# Binding a strand and a long loop: a nanobody against a fungal Sm domain-containing protein

A site made of β-strands and a long loop poses two chemical problems. The strands offer backbone groups that require precise hydrogen-bond geometry, while the loop mixes charged residues, which are costly to bury, with aromatic and aliphatic ones. The target here, a fungal Sm domain-containing protein, presented such a site to a nanobody (VHH).

Target sequence: MSEFIGSRISLISKSDIRYVGTLVEINSEASTVSLDNVRSFGTEGRKGGKDEYPPSDVVYEQIVFRGSDVKDLRIEEPVKEKAQPAMPQDPAIIGVSL

Starting nanobody: QVQLVESGGGLVQAGGSLRLSCAASGFTDSILEVHWYRQAPGKEREWVAAIAASTGSTHYADSVKGRFTISRDNAKNTVYLQMNSLKPEDTAVYYCNVVTRDSRGYLGDYWGQGTQVTVSA

Co-folded model of the target and the binder:
């Protein structure tokens, strides 16, 4: 499995639109990347003030991006191996519950 | 078959108003957003306004903010652009653009043929 599944991804499309969402699948055979809880941040000035696309405040369900439509993909905040610390019962790191 | 048809363009004096319509038909995919763009002769296409289908949230380019209003009539499956206080620099062909998500999650976009707006000094 990709250790990046569940990470927050920032993706810039060929239309210069930045999308942010949670990585749920990389399909090498279909050449696609699927994100969930996706927000569009628009073009953010990448088009020089012409044909700019605005940010949206709507969260979309799963969106599938073709790899050929992606200019850039970055992990904004990787899902750290929960591996962390092997301290799931450590009270100092508890704030988590089920 | 998906179709987008713009209408309502025309010739108007500076300071006047027009209301553009974008009538959508044949959509089976989820509509996410509807946009208006414009293109003046010899210039690149410029984004004007957007409305999110699920929330009704609206956004505007700085050049039209306070003068243009995008709105939606779900019963008629039509999006409008009310353009007030028109200026000669608003002269352009105005295009409707619809962004969709199909049942598999792919994004799609659709464009109308455009409607001409001419604002005379």
């Amino acid at each position: 499995m990709s250790e990046f599944i569940g990470s927050r991804i920032s993706l810039i499309s060929k239309s210069d639109i930045r999308y942010v969402g949670t990585l749920v699948e990389i399909n090498s055979e279909a050449s696609t990347v699927s994100l969930d809880n996706v927000r569009s941040f628009g073009t953010e000035g990448r088009k020089g003030g012409k044909d700019e696309y605005p940010p949206s405040d709507v969260v979309y369900e799963q969106i599938v991006f073709r790899g050929s439509d992606v200019k850039d993909l970055r992990i904004e905040e990787p899902v750290k191996e929960k591996a962390q610390p092997a301290m799931p019962q450590d009270p100092a790191i508890i704030g988590v519950s089920l | 078959q998906v179709q987008l048809v713009e209408s309502g363009g025309g010739l108007v004096q500076a300071g006047g108003s027009l209301r553009l319509s974008c009538a959508a038909s044949g959509f089976t995919d989820s509509i996410l957003e509807v946009h208006w763009y414009r293109q003046a002769p010899g210039k690149e296409r410029e984004w004007v306004a957007a409305i999110a289908a699920s929330t009704g949230s609206t956004h505007y380019a700085d050049s039209v903010k306070g003068r243009f209003t995008i709105s939606r009539d779900n019963a008629k499956n039509t999006v409008y652009l009310q353009m007030n206080s028109l200026k000669p620099e608003d002269t352009a062909v105005y295009y409707c653009n619809v962004v969709t998500r199909d049942s598999r999650g792919y994004l799609g976009d659709y464009w109308g043929q455009g409607t001409q707006v001419t604002v005379s000094a």

All structures and effects on binding were computed predictions, plausible perhaps, but never measured. Residues are numbered sequentially along each chain, without an antibody numbering scheme.

In the starting model, the binder's CDR3 met the strand region. Its Gly105 formed a backbone hydrogen bond with target Val64, supported by binder Arg101, Tyr106 and Leu107. In CDR1, Leu32 and Glu33 lay against target Tyr60 in the loop. From the framework, Trp47 covered target Pro54, and Arg45 formed a salt bridge with target Asp51.

A script chose the mutations. Each variant was built on and compared with the parent, meaning the best design up to that point, and only mutations that produced a new parent were carried forward.

## Variant 1: p.Leu32Ile

Carrying p.Leu32Ile, the binder was predicted to interact with the target more weakly than the parent did. Leu32 in CDR1 had rested against target Tyr60, whereas the variant could not be placed reliably. Isoleucine is similarly large and hydrophobic but branches closer to the backbone, which suggested that shape mattered here.

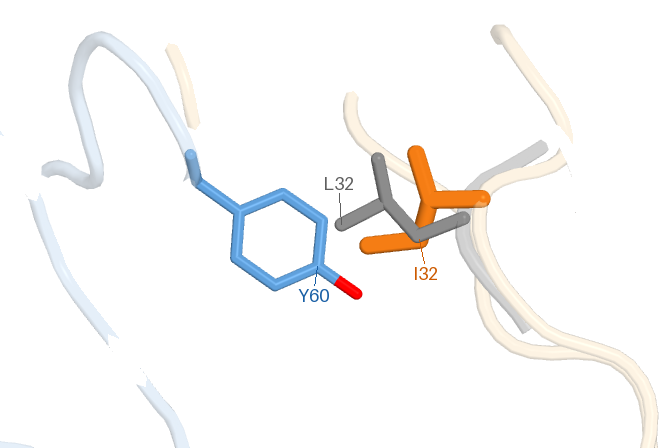
The p.Leu32Ile site beside target Tyr60, with the old side chain in gray, the new one in orange and the target in blue. Only one of the repeated predictions is pictured each time, with dashes for its possible hydrogen bonds; a bond that most other predictions lack is treated as absent in the text.

## Variant 2: p.Leu32Arg

Of the parent and the p.Leu32Arg variant, the better predicted binder was the parent. No dependable binding arrangement emerged. A long, charged side chain was probably a poor substitute for leucine's compact hydrocarbon beside target Tyr60.

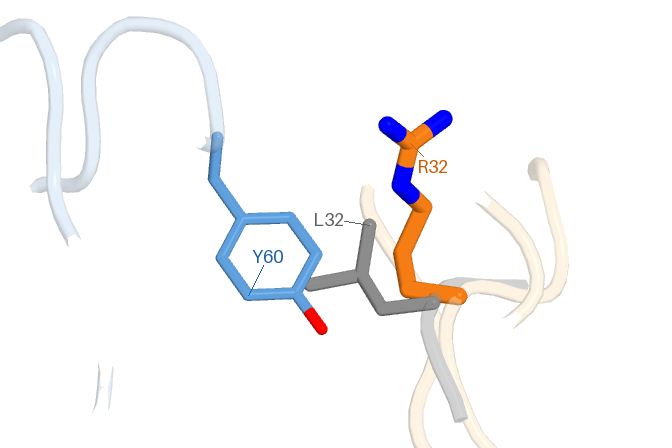
The p.Leu32Arg variant overlaid on the parent's pose, with target Tyr60.

## Variant 3: p.Ser54Trp + p.Arg101Leu

Given p.Ser54Trp + p.Arg101Leu, the variant was expected to fall short of the parent in binding. Ser54 in CDR2 had only grazed target Val58, while Arg101 in CDR3 had hydrogen-bonded to the backbone of target Gln62 and leaned on target Ile63. Leucine's side chain cannot donate such a bond, and tryptophan adds considerable bulk. The variant's placement was uncertain, and either mutation could have been responsible.

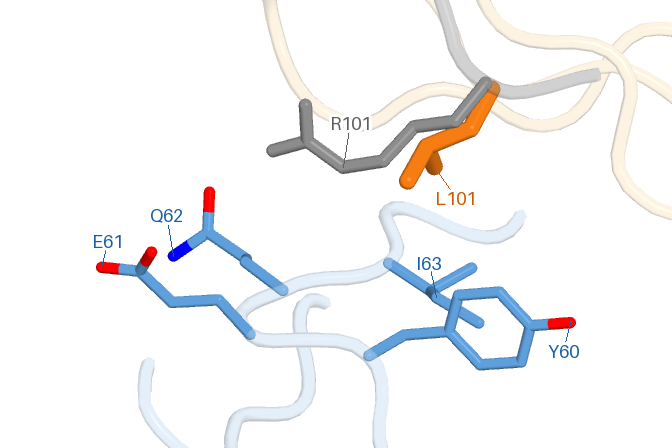
The p.Arg101Leu site with target Tyr60, Glu61, Gln62 and Ile63.

## Variant 4: p.Arg101His + p.Tyr106Val

With p.Arg101His + p.Tyr106Val, the modelled interaction was weaker than the parent's. Both positions lie in CDR3, where Arg101 had reached the target backbone and Tyr106 had covered target Val64 and Arg66. Shorter side chains may have failed to span those distances, but the uncertain complex did not separate their effects.

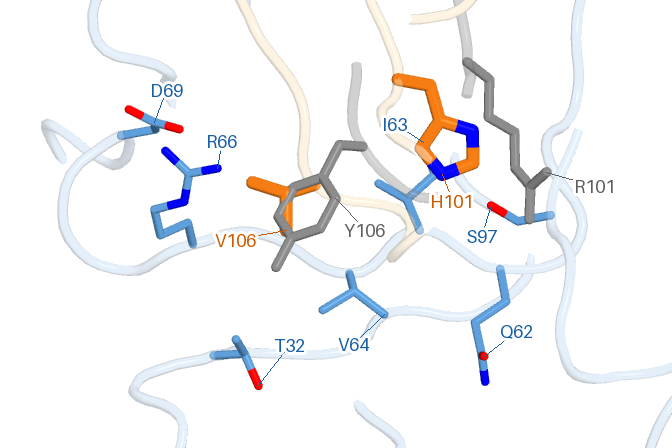
The p.Arg101His + p.Tyr106Val sites, with target residues including Thr32, Gln62, Ile63, Val64 and Arg66.

## Variant 5: p.Tyr106Trp

Between the parent and the p.Tyr106Trp variant, the prediction favored the parent. Tyrosine's contacts with target Val64 and Arg66 gave way to an unreliable model of the complex. Aromatic character alone was apparently insufficient, perhaps because the larger indole did not fit.

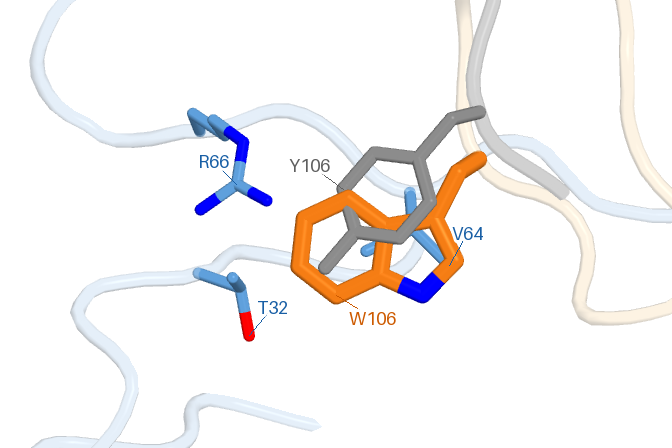
The p.Tyr106Trp site with target Thr32, Val64 and Arg66.

## Variant 6: p.Ser54Asp

Given p.Ser54Asp, the variant was expected to surpass the parent in binding, and it became the new parent. Ser54 in CDR2 had brushed target Val58, and the negatively charged aspartate made no persistent contact with the target. The contacts did not explain the gain.

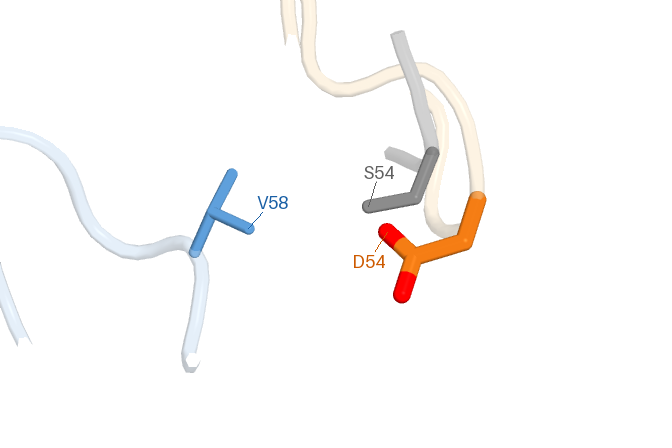
The p.Ser54Asp site with target Val58.

## Variant 7: p.Ala52Ser

Carrying p.Ala52Ser, the binder formed a weaker predicted interaction than its parent. Ala52 in CDR2 had made marginal contact with target Val58, and the variant's position on the target was unresolved. A hydroxyl near that nonpolar side chain may have lost water without gaining a hydrogen-bond partner.

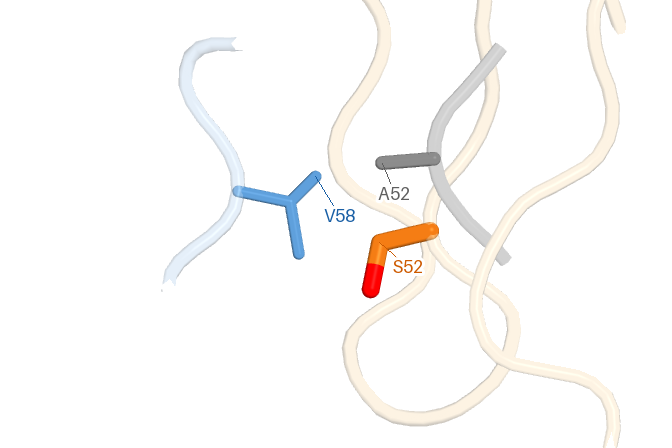
The p.Ala52Ser site with target Val58.

## Variant 8: p.Glu33Tyr + p.Tyr106Val

Of the parent and the p.Glu33Tyr + p.Tyr106Val variant, the parent was by far the better predicted binder. Glu33 in CDR1 had hydrogen-bonded to target Ser56 and Tyr60 and lain against target Val58 and Tyr60. The variant, which had no trustworthy placement, lacked both that carboxylate and the CDR3 ring over target Val64 and Arg66. Both losses plausibly contributed.

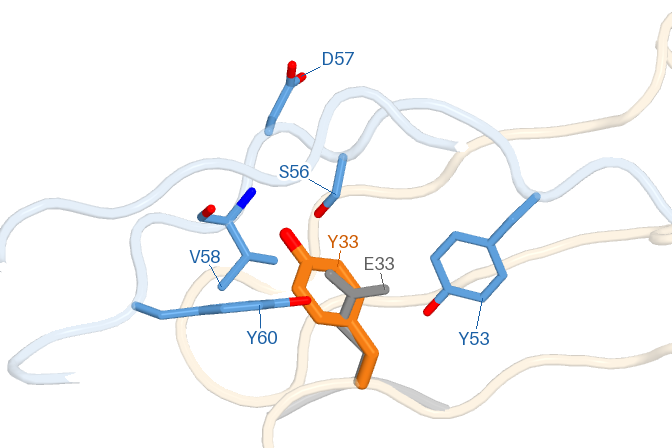
The p.Glu33Tyr site overlaid on the parent's pose, with target Tyr53, Ser56, Asp57, Val58 and Tyr60.

## Variant 9: p.Gly105Asn + p.Leu107Asp

Given p.Gly105Asn + p.Leu107Asp, the variant was expected to fall far short of the parent. In CDR3, Gly105 had paired with the backbone of target Val64, and Leu107 had nestled among target Tyr19, Tyr60 and Ile63. No reliable complex was obtained. Aspartate would be costly to bury in that hydrophobic patch, and asparagine might have disturbed the backbone pairing, but neither effect was isolated.

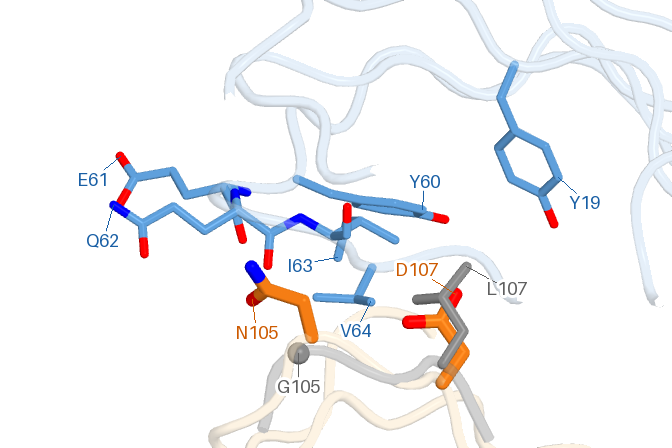
The p.Gly105Asn + p.Leu107Asp sites overlaid on the parent's pose, with target Tyr19 and Tyr60 through Val64.

## Variant 10: p.Arg101Ile + p.Gly105Asn

With p.Arg101Ile + p.Gly105Asn, the computed interaction was much weaker than the parent's. Binder Arg101 had bonded to the backbone of target Glu61 and Gln62, and binder Gly105 to that of target Val64. Both mutations therefore altered residues that recognized the same stretch of main chain, which may explain why the variant could not be positioned with confidence.

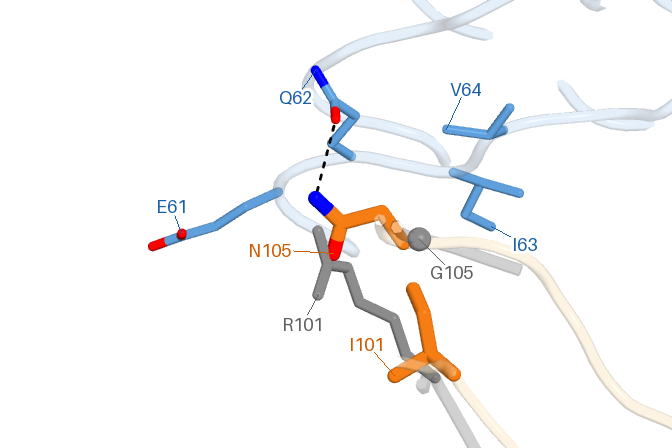
The p.Arg101Ile + p.Gly105Asn sites with target Glu61, Gln62, Ile63 and Val64.

## Variant 11: p.His35Val + p.Tyr106Phe

Of the parent and the p.His35Val + p.Tyr106Phe variant, the variant was by far the better predicted binder, and it became the parent. His35 in CDR1 had made no lasting target contact, whereas valine settled against target Pro54. Phe106 in CDR3 kept tyrosine's contacts with target Val64 and Arg66 and added target Thr32.

In the framework, Tyr37 gained a hydrogen bond to the backbone of target Glu52, and binder Tyr37 and Arg45 gained packing against target Asp51. Meanwhile, binder Glu33 lost contact with target Val58, as did binder Leu107 with target Tyr60. Both mutations removed polar groups and may have allowed closer nonpolar packing, but the credit belonged to the pair.

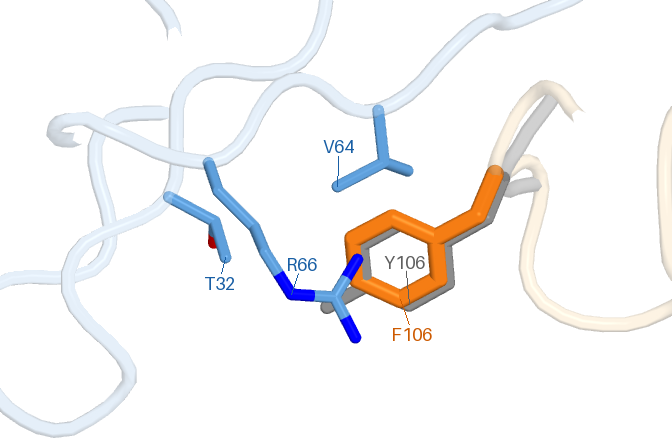
The p.Tyr106Phe site with target Thr32, Val64 and Arg66.

## Variant 12: p.Leu32Ala + p.Gly105Ala

Given p.Leu32Ala + p.Gly105Ala, the variant was expected to bind far less well than the parent. One mutation trimmed the CDR1 side chain that met target Tyr60, and the other added a methyl group where CDR3 paired with target Val64. A gap at the first site and crowding at the second were both plausible, although the model was too uncertain to show either.

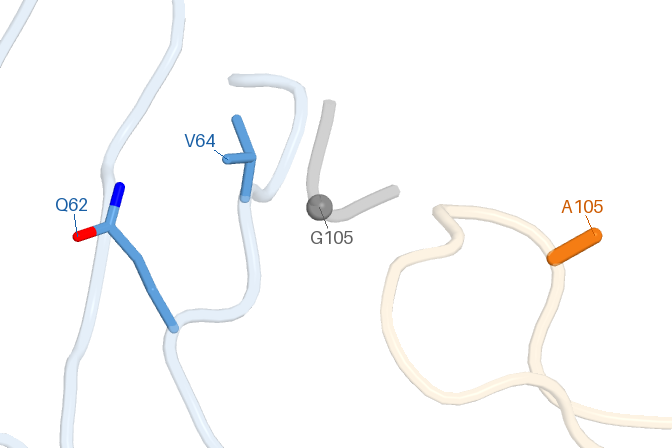
The p.Gly105Ala site overlaid on the parent's pose, with target Gln62 and Val64.

## Variant 13: p.Phe106Glu

Carrying p.Phe106Glu, the binder formed a far weaker predicted interaction than the parent. The CDR3 phenyl ring had lain across target Thr32, Val64 and Arg66. Glutamate could in principle pair with that arginine, yet no dependable complex emerged. The patch seemed to reward a flat nonpolar surface more than a complementary charge.

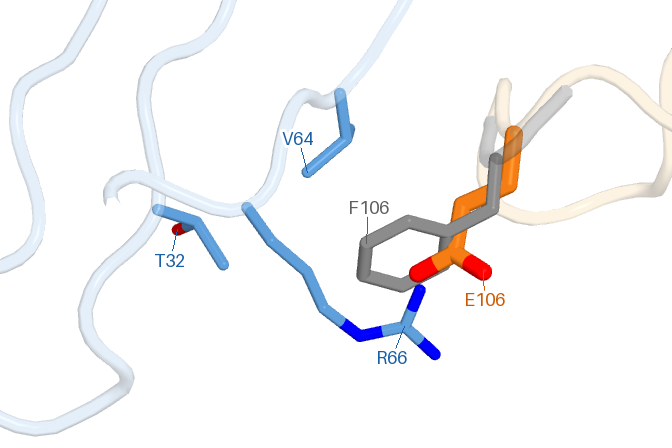
The p.Phe106Glu site with target Thr32, Val64 and Arg66.

## Variant 14: p.Ala52Lys

Between the parent and the p.Ala52Lys variant, the prediction strongly favored the parent. Ala52 in CDR2 had by now come to rest against target Val58, while the lysine variant had no reliable placement. Together with the serine result, this suggested a preference for a small, nonpolar side chain.

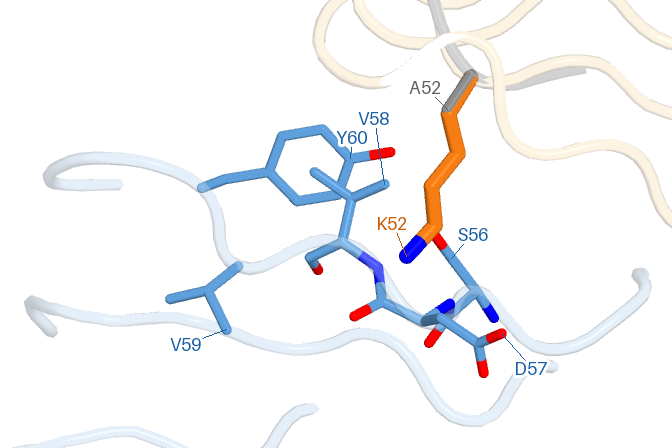
The p.Ala52Lys variant overlaid on the parent's pose, with target Ser56 through Tyr60.

## Variant 15: p.Gly108Asp

Given p.Gly108Asp, the variant was expected to bind better than the parent, which it replaced. Neither residue at this CDR3 position held a steady contact with the target, and binder Ala52 lost its packing against target Val58. Aspartate might have restricted the loop's flexibility, but the contacts offered no explanation.

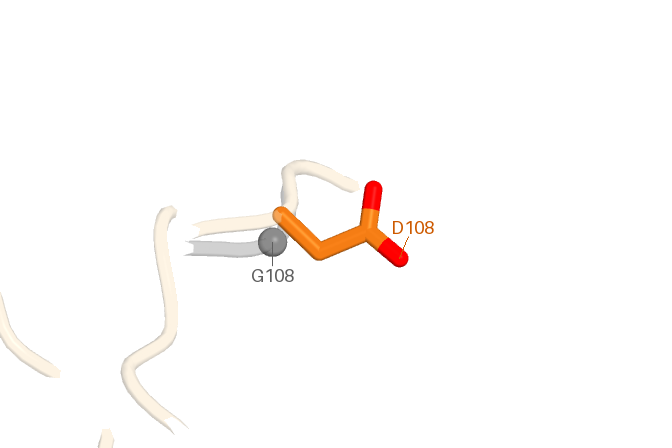
The p.Gly108Asp site, with no target residue near enough to be drawn.

## Variant 16: p.Leu32Phe

With p.Leu32Phe, the modelled interaction was far weaker than the parent's. Leu32 in CDR1 had engaged target Tyr60 through both packing and a backbone hydrogen bond, whereas the variant's binding geometry was uncertain. Aromatic rings can stack, but this larger, rigid side chain probably did not fit the space that leucine occupied.

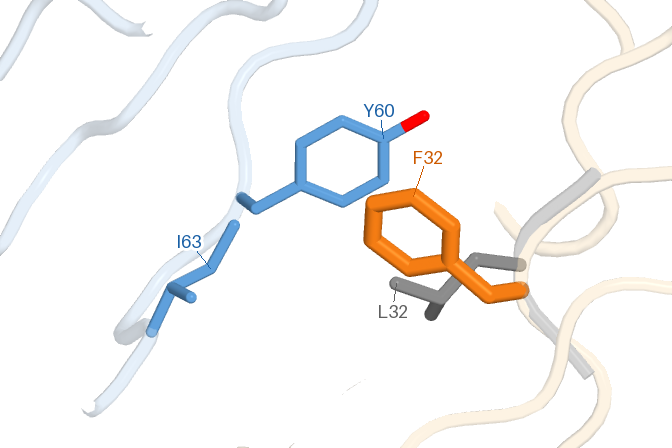
The p.Leu32Phe site with target Tyr60 and Ile63.

## Variant 17: p.Gly105Ile

Of the parent and the p.Gly105Ile variant, the parent was much the better predicted binder. Gly105 in CDR3 had bonded backbone to backbone with target Val64, and replacing it alone was enough to leave the complex unresolved. That pairing may have required glycine's small size or conformational freedom, consistent with the earlier variants carrying asparagine or alanine here.

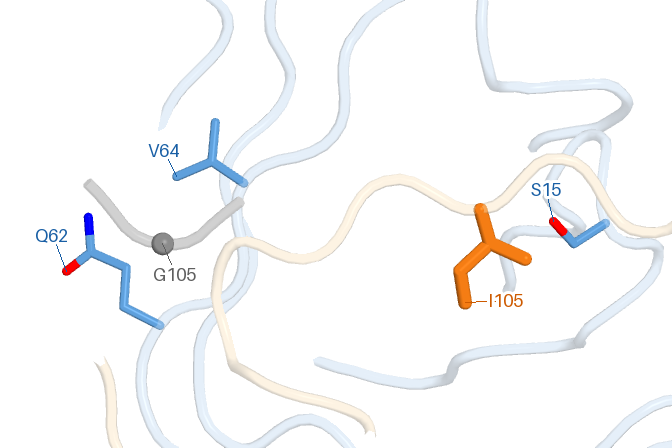
The p.Gly105Ile variant overlaid on the parent's pose, with target Ser15, Gln62 and Val64.

## Variant 18: p.Leu32Ile

Given p.Leu32Ile on the current parent, the variant was expected to fall short in binding. This time the contacts could be read. Binder Ile32 still touched target Tyr60 but lacked leucine's backbone hydrogen bond to it. Its CDR1 neighbor Glu33 lost hydrogen bonds to target Ser56 and Tyr60 while gaining contact with target Tyr53. Moving a branch point appeared to disturb the adjacent polar network.

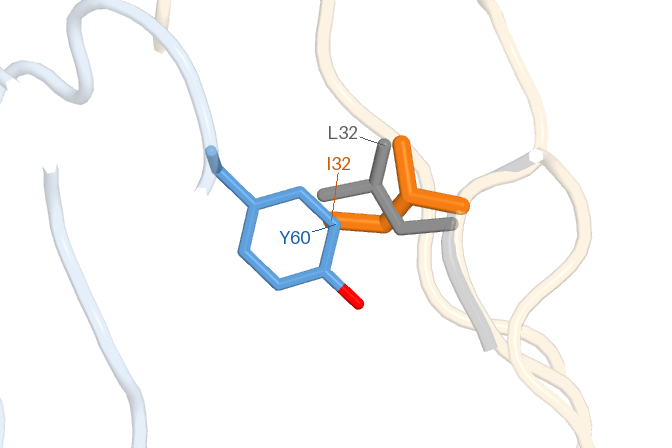
The p.Leu32Ile site with target Tyr60.

## The final design: p.His35Val + p.Ser54Asp + p.Tyr106Phe + p.Gly108Asp

The best design overall was variant 15. It was predicted to bind far better than the starting nanobody, and its interface was modelled with confidence.

Final sequence: QVQLVESGGGLVQAGGSLRLSCAASGFTDSILEVVWYRQAPGKEREWVAAIAADTGSTHYADSVKGRFTISRDNAKNTVYLQMNSLKPEDTAVYYCNVVTRDSRGFLDDYWGQGTQVTVSA

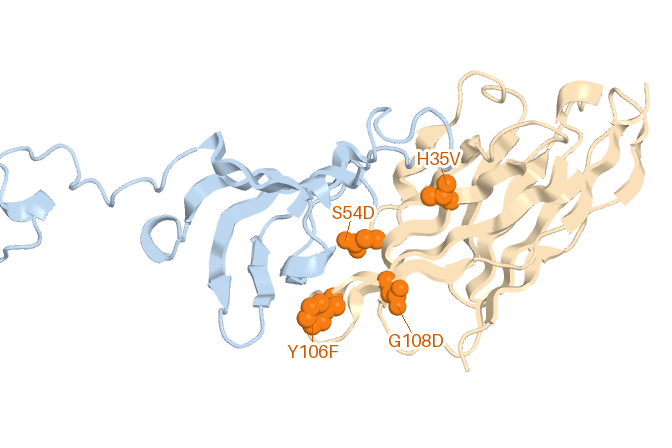
The whole final complex, with the target in pale blue, the binder in pale orange and side chains that differ from the start as orange spheres.

## What the predictions favored

Along the target's strands, the predictions favored glycine at binder position 105 for backbone pairing with target Val64, phenylalanine at 106 over target Thr32, Val64 and Arg66, and leucine at 107 against target Tyr19 and Ile63. Binder Arg101 supplied a long hydrogen-bond donor to the backbone of target Glu61. Binder positions 101 and 107 were never mutated alone, so their requirements were less certain.

Along the target's loop, the favored binder placed Leu32 against target Tyr60, with Glu33 hydrogen-bonding to target Tyr53, Ser56 and Tyr60. Binder Val35, introduced together with Phe106, offered a compact nonpolar surface to target Tyr53 and Pro54. Framework Tyr37, Arg45 and Trp47 held target Asp51, Glu52 and Pro54 through packing, hydrogen bonds and a salt bridge. Aspartates at binder positions 54 and 108 improved predicted binding without steady target contacts.

The predictions disfavored adding a side chain at binder position 105, reshaping Leu32, enlarging or removing the ring at 106, and placing polar residues at 52. New charge was favored where it stayed clear of the target and disfavored where it replaced a nonpolar contact.